Designing a minibinder against Arabidopsis Nudix hydrolase 27

The binder covers a mixed surface on chloroplastic Nudix hydrolase 27 from Arabidopsis thaliana: a helix bearing hydrophobic side chains among its lysines, neighbouring loops, aromatic residues on another helix, and strands that supply polar and charged groups. The binder has 65 residues, arranged as three helices and a tail.

Target sequence: SVALSSPARTVESPPVGYRKNVGICLVSPCRKIFTASKIHIPDTWQMPQGGADEGEDLRNAAFRELREETGVTSAEFIAEIPNWLTYDFPREVKDKLNRKWRTSYKGQAQKWFLFKFTGKEEEINLLGDGTAKPEFKVWSWMLPEQVIEHAVYFKRPVYEHVIKQFNPYFVDEEKDSMNSSKD

Starting binder: MSERRLTPEEARRLLAILLREGPEALSPEELRLLFDAFDDNSSAYARIFAEAFYSIFADDFPPRR

A model of the two together, with the target as the first chain:
């Protein structure tokens, strides 16, 4: 169904009441997904994500967030999910967060991007590019099902959808790695 | 006196449960104590903990300009 003929240069407007955000699914050549855990709250694993600046192209925002949080610049854009994916802030967090922001958001609406990691792991630096306070203390390449399993509860449905939508690209990479024939 | 406060360790433990299992895994009193801890601005540690907490929901906290 094509219900929306909202044009635009994209589907630029998030659903009403949601804060604009981007998410990054960074995949390795070995078909694992980059995740990281927050510094001060143990076992809070997530894929990189962050808010988009006013007027910023969303793919550019995703590259910027990735660089700022992980130091990664060797990443190749592969795909994006065309729909906004939303999650609500838990009720009590919502009120406190909105008070601090002086806003009235229900949660975040995220545009998700798949990037392929083309660098060496030494490039990954959780101090980021030095422009923002570090957010993560440890990173890991996780299998897709592990990413979902370890996600915080309110992000899990989004992560399930993201991984389902990007799955065809993981299969293509697996096919290439199976081509190594010896003898 | 009668005002209970979570230790930092207790707050981290309850937060981990909240984030993994959702609010139904905590009692109403535990939820109240946990969110009261996030509003505590009486120390640098409490502020760092609160910032880390909010960053789970919105990674660019405080917001970018």
């Amino acid at each position: 169904s094509v219900a929306l003929s909202s044009p635009a240069r994209t589907v630029e407007s998030p659903p009403v009441g949601y804060r604009k955000n981007v998410g990054i699914c960074l995949v390795s050549p070995c078909r694992k997904i980059f995740t990281a855990s927050k510094i001060h709250i143990p076992d809070t694993w997530q894929m990189p994500q962050g808010g988009a600046d006013e007027g910023e192209d969303l793919r550019n925002a995703a590259f910027r967030e990735l660089r700022e949080e992980t130091g990664v610049t060797s990443a190749e854009f592969i795909a994006e999910i065309p729909n906004w994916l939303t999650y609500d802030f838990p009720r009590e967090v919502k009120d406190k967060l909105n008070r601090k922001w002086r806003t009235s958001y229900k949660g975040q609406a995220q545009k998700w991007f798949l990037f392929k990691f083309t660098g060496k792991e030494e490039e990954i630096n959780l101090l980021g590019d030095g422009t923002a306070k570090p957010e993560f203390k440890v990173w890991s390449w996780m299998l897709p099902e592990q990413v979902i399993e370890h996600a915080v509860y309110f992000k899990r449905p989004v992560y399930e959808h993201v991984i389902k939508q990007f799955n065809p690209y993981f299969v293509d990479e697996e096919k290439d790695s199976m081509n190594s024939s010896k003898d | 006196m009668s005002e209970r406060r979570l230790t930092p360790e207790e707050a981290r433990r309850l937060l981990a449960i909240l984030l993994r299992e959702g609010p139904e895994a905590l009692s109403p009193e535990e939820l109240r104590l946990l969110f009261d801890a996030f509003d505590d601005n009486s120390s640098a540690y409490a502020r760092i903990f609160a910032e880390a907490f909010y960053s789970i929901f919105a990674d660019d906290f405080p917001p970018r300009r």

All structures and shifts in binding here are computed predictions, not measurements. Each mutant is made from, and compared with, the best design so far, called the incumbent. Changes always refer to the binder.

Problem 1. Would L15I+F61Y be predicted to bind less well than the starting design?

Solution. No, about as well, so the start remains the incumbent. Ile15 in the binder's first helix meets target Ile41, as leucine did. In the tail, Tyr61 keeps the phenylalanine's contact with target Trp101 and trades Lys100 for Leu97. These conservative changes appear to preserve similar packing.

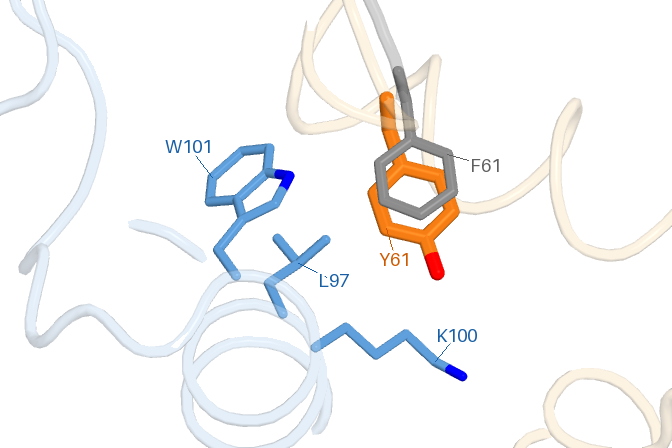
F61Y beside target Leu97, Lys100 and Trp101, with the old side chain gray, the new one orange and target residues blue. Dashes in these pictures mark polar contacts in a single prediction; the text follows the consensus of the predictions, so the two can differ.

Problem 2. Would dropping Y54N+F61M from the panel mean missing a better binder?

Solution. No, drop it; predicted binding declines. Tyr54 in the binder's third helix lies against target Val93, Lys96, Leu97 and Lys100, whereas the small, polar asparagine only grazes target Lys38. Binder Met61 finds no lasting partner, and the pose shifts. Lost cover over the target helix is a likely cause, though the changes cannot be judged separately.

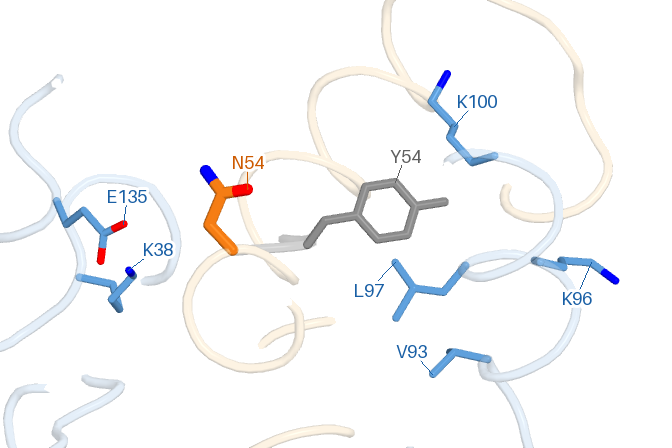
Y54N with target Lys38, Val93, Lys96, Leu97, Lys100 and Glu135.

Problem 3. Is R64S a stronger predicted binder than the incumbent?

Solution. No, equivalent, and it is not kept. The binder's Arg64 forms salt bridges with target Asp53 and Glu68 but also sits near the target's own Arg64. Serine gives up attraction and repulsion together, which may roughly cancel.

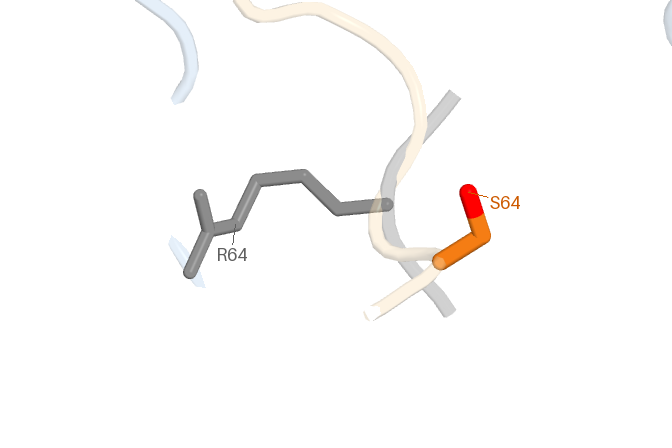
R64S, with the old binder laid onto the new pose and no target residue near enough to draw.

Problem 4. Does D60S enhance predicted binding?

Solution. No, it is essentially unaltered, and the incumbent stays. Binder Asp60 pairs with target Arg19, while serine merely brushes that residue and its surroundings. This salt bridge seems dispensable here, perhaps because burying charges costs about what pairing them returns.

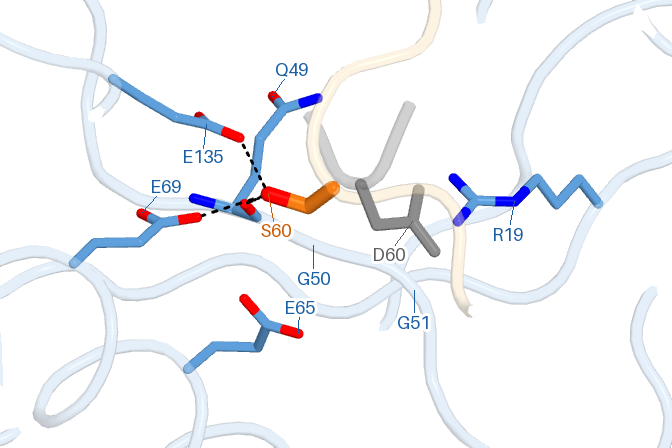
D60S among target residues including Arg19, Gln49, Glu65 and Glu135.

Problem 5. Hypothetically, would A52G make binding worse or better?

Solution. Neither, by prediction, so alanine stays. Its methyl group, on the binder's third helix, rests against target His40 and Ile41, which glycine scarcely reaches. That small contact apparently adds little.

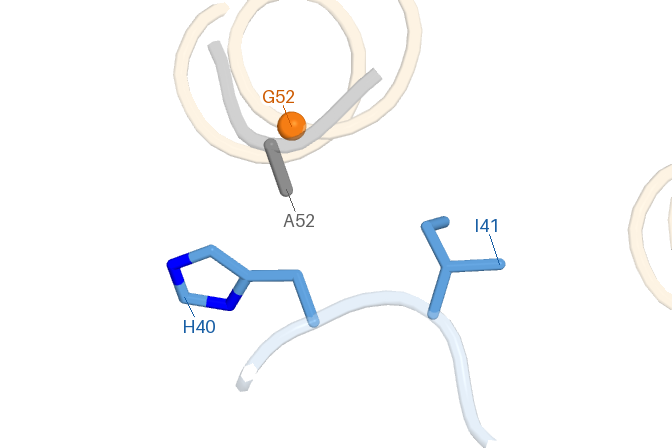
A52G beside target His40 and Ile41.

Problem 6. Would L18F+Y54V be expected to bind less well than the incumbent?

Solution. No, better, and it becomes the incumbent. Binder Leu18 hardly reaches target Tyr153, but the larger phenylalanine settles against both Tyr153 and Pro90, good partners for an aromatic ring. Binder Val54 retains target Leu97 and Lys100, gives up Val93 and Lys96, and adds Trp101. Unlike asparagine, it keeps a hydrophobic surface on this helix. Binder Leu19 and Arg20 also gain contact with target Phe154 and His150, respectively. Either change, or both, could supply the improvement.

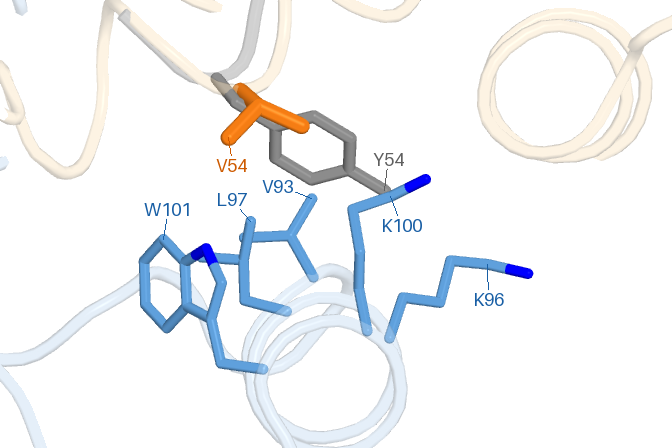
Y54V with target Val93, Lys96, Leu97, Lys100 and Trp101.

Problem 7. If F57I+D59L were left off the panel, would a better binder be missed?

Solution. No, modelled binding is about the same, and the incumbent stands. At the end of the binder's third helix, Ile57 loses target Leu97 but still meets Phe89, Pro90, Val93 and Phe154, suggesting that this hydrophobic pocket does not require a ring. Binder Leu59 stays against target Gln49, shedding both the aspartate's hydrogen bond to it and a like-charge approach to target Glu135.

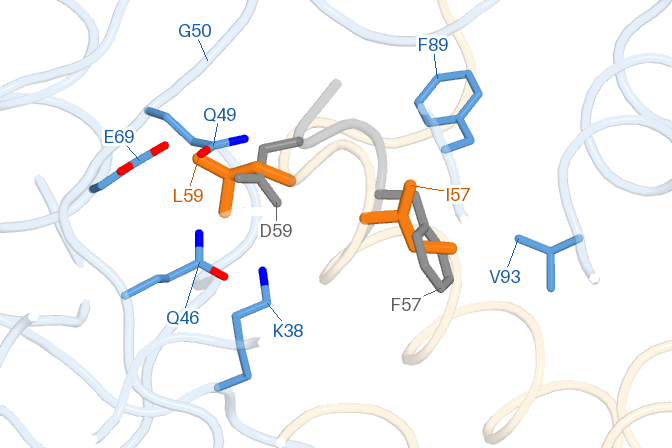
F57I+D59L with target residues including Gln49, Phe89 and Val93.

Problem 8. Is R12Y+I48N+F61L a stronger predicted binder than the incumbent?

Solution. Yes, stronger, and all three changes carry forward. In the first helix, Arg12 touches target Pro42, whereas tyrosine lies against His40 and Ile41. In the third, Asn48 loses the isoleucine's contact with target His40. Binder Phe61 has no stable partner in the incumbent, but leucine nestles against target Arg19, Trp101 and Tyr105. The new packing plausibly outweighs the losses, although no change is isolated.

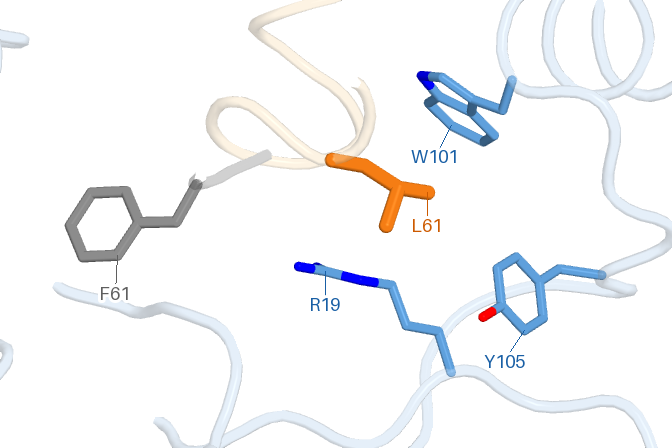
F61L with target Arg19, Trp101 and Tyr105, the old binder laid onto the new pose.

Problem 9. Does E21D+A52L enhance predicted binding?

Solution. No, it reduces it, and the mutant is set aside. Binder position 21 only skims target Tyr153 with either acid. Binder Leu52 reaches target His40 as well as Ile41, but binder Tyr12 loses Ile41, and binder Arg20 loses its hydrogen bond to target His150. Since glycine is tolerated at 52, crowding by leucine is a reasonable guess, though E21D may contribute.

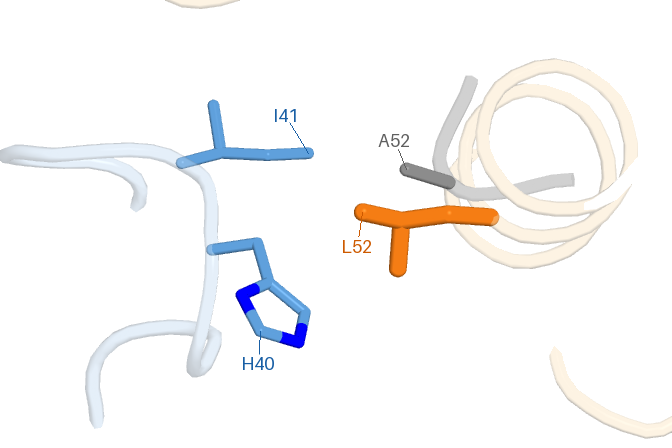
A52L beside target His40 and Ile41.

Problem 10. Hypothetically, would Y12F+F35Y make binding worse or better?

Solution. Worse, by prediction, so neither is kept. Without its hydroxyl, binder residue 12 holds target Ile41 but loses His40. In the second helix, Phe35 lies across target Glu92, Val93 and Lys96; tyrosine adds a hydrogen bond to Glu92 but leaves Lys96. The bond from binder Arg20 to target His150 also disappears. The new polar contact apparently fails to repay these losses.

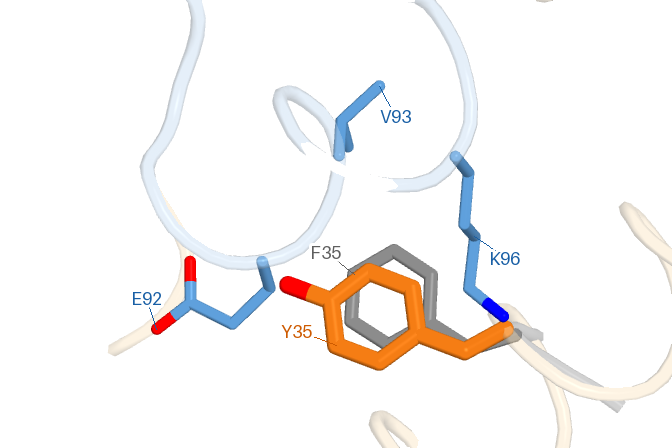
F35Y beside target Glu92, Val93 and Lys96.

Problem 11. Would F35M be predicted to bind less well than the incumbent?

Solution. No, better, and it takes over as incumbent. Methionine touches the same target residues as phenylalanine: Glu92, Val93 and Lys96. Nearby, binder Leu31 gains target Glu92 and binder Phe38 gains target Val93, although some hydrogen bonds elsewhere are lost. The gain belongs to this lone change, perhaps because a flexible side chain lets the second helix seat more closely.

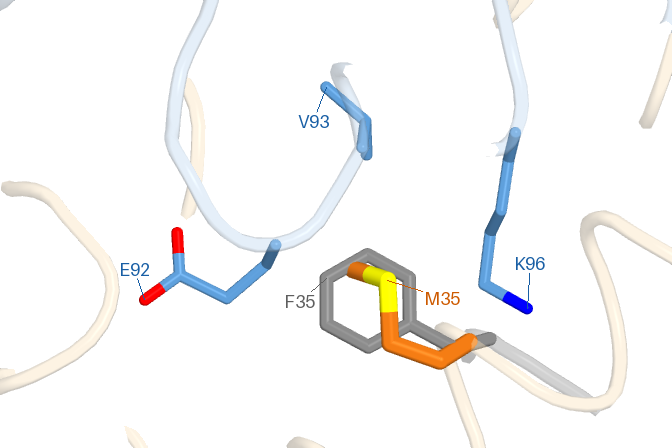
F35M beside target Glu92, Val93 and Lys96.

Problem 12. Would dropping V54F+D60Q mean overlooking a better binder?

Solution. No, drop it; computed binding declines. Binder Phe54 meets target Leu97, Lys100 and Trp101 just as valine does, while binder Phe38 loses Leu97 and Lys100, so the rings may compete for space. Binder Gln60 exchanges the salt bridge to target Arg19 for hydrogen bonds with Arg19, Tyr87 and Gln108. Either change could be responsible.

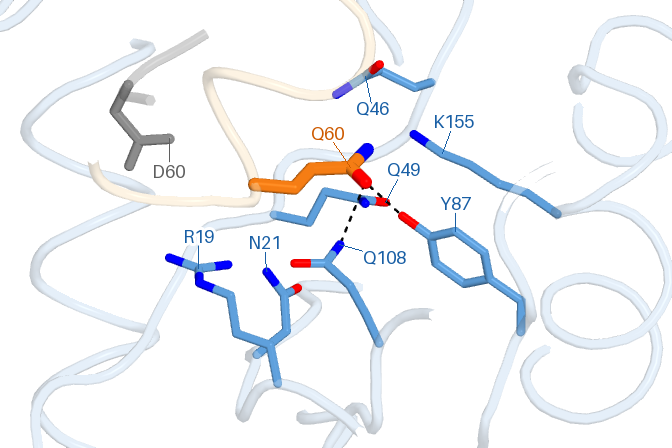
D60Q with target residues including Arg19, Tyr87 and Gln108, the old binder laid onto the new pose.

Problem 13. Is L19F+V54H+D59G a stronger predicted binder than the incumbent?

Solution. No, weaker, and the incumbent stays. Binder Phe19 keeps the leucine's contacts and adds target Ile41 and Phe154. However, the more polar His54 retains only target Lys100, and Gly59 forfeits a salt bridge to target Lys38. The second helix also loses packing against target Lys96 and Lys100. A looser hold on that target helix may explain the decline, but the three changes are confounded.

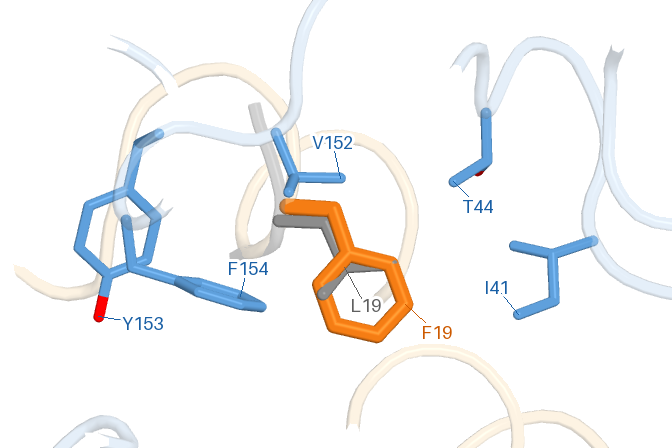
L19F with target Ile41, Thr44, Val152, Tyr153 and Phe154.

Problem 14. Does F57R enhance predicted binding?

Solution. No, it reduces it, so phenylalanine stays. Its ring sits among target Phe89, Pro90, Val93, Leu97, Trp101 and Phe154. Arginine instead pairs with target Asp53, Glu65 and Glu68, near the target's Arg64, and the pose shifts. Given that isoleucine is tolerated, the likely requirement is hydrophobic filling, which these salt bridges do not replace.

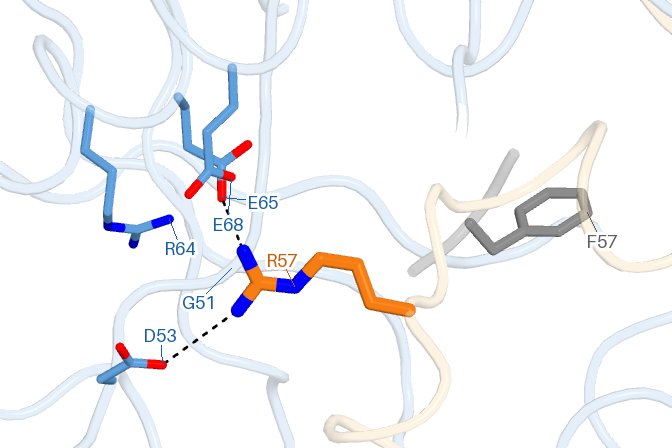
F57R with target Gly51, Asp53, Arg64, Glu65 and Glu68, the old binder laid onto the new pose.

Problem 15. Hypothetically, would F38Y make binding worse or better?

Solution. Worse, by prediction, and it is not kept. Phe38 in the binder's second helix spans target Val93, Lys96, Leu97 and Lys100, while tyrosine keeps only Lys96. A hydroxyl needs water or a polar partner and probably fits poorly against this largely nonpolar patch.

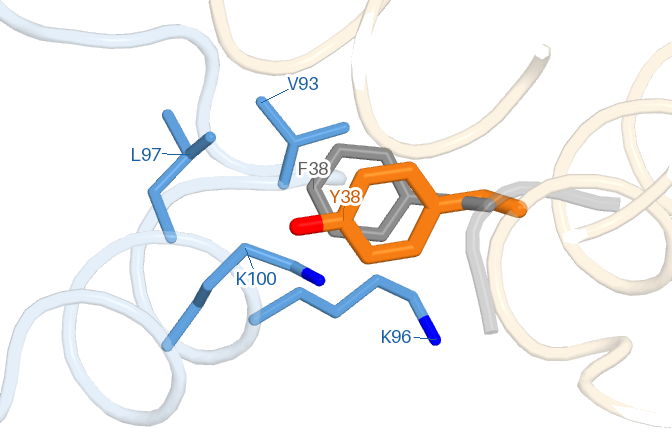
F38Y beside target Val93, Lys96, Leu97 and Lys100.

The best design is the mutant from Problem 11. It carries R12Y+L18F+F35M+I48N+Y54V+F61L and is predicted to bind far better than the start, with a confidently modelled interface.

Final binder: MSERRLTPEEAYRLLAIFLREGPEALSPEELRLLMDAFDDNSSAYARNFAEAFVSIFADDLPPRR

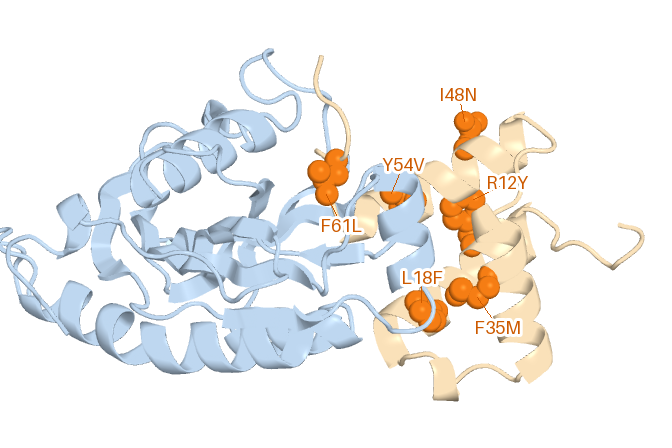
The final complex, with the target pale blue, the binder pale orange and side chains that differ from the start as orange spheres.

Against this target, the predictions favor hydrophobic cover along its helix from Glu92 to Trp101. The clearest preferences on the binder are flexible methionine at 35, phenylalanine over tyrosine at 38, and a sizeable nonpolar residue at 57. Compact Val54, Leu61 against target Trp101, Phe18 against target Pro90 and Tyr12 near target Ile41 are also favored, though only in combination with other changes. Binder Leu15 and Ile56 cover target Ile41, and binder Leu19 makes a backbone hydrogen bond to target Tyr153.

The predictions disfavor a positive charge at binder position 57 and a hydroxyl on the ring at 38. Less certainly, they disfavor polar or bulky residues at 54, leucine at 52 and tyrosine at 35. The tail's salt bridges at 60 and 64 appear individually optional, and extra polar contacts seem a poor trade when they cost hydrophobic packing.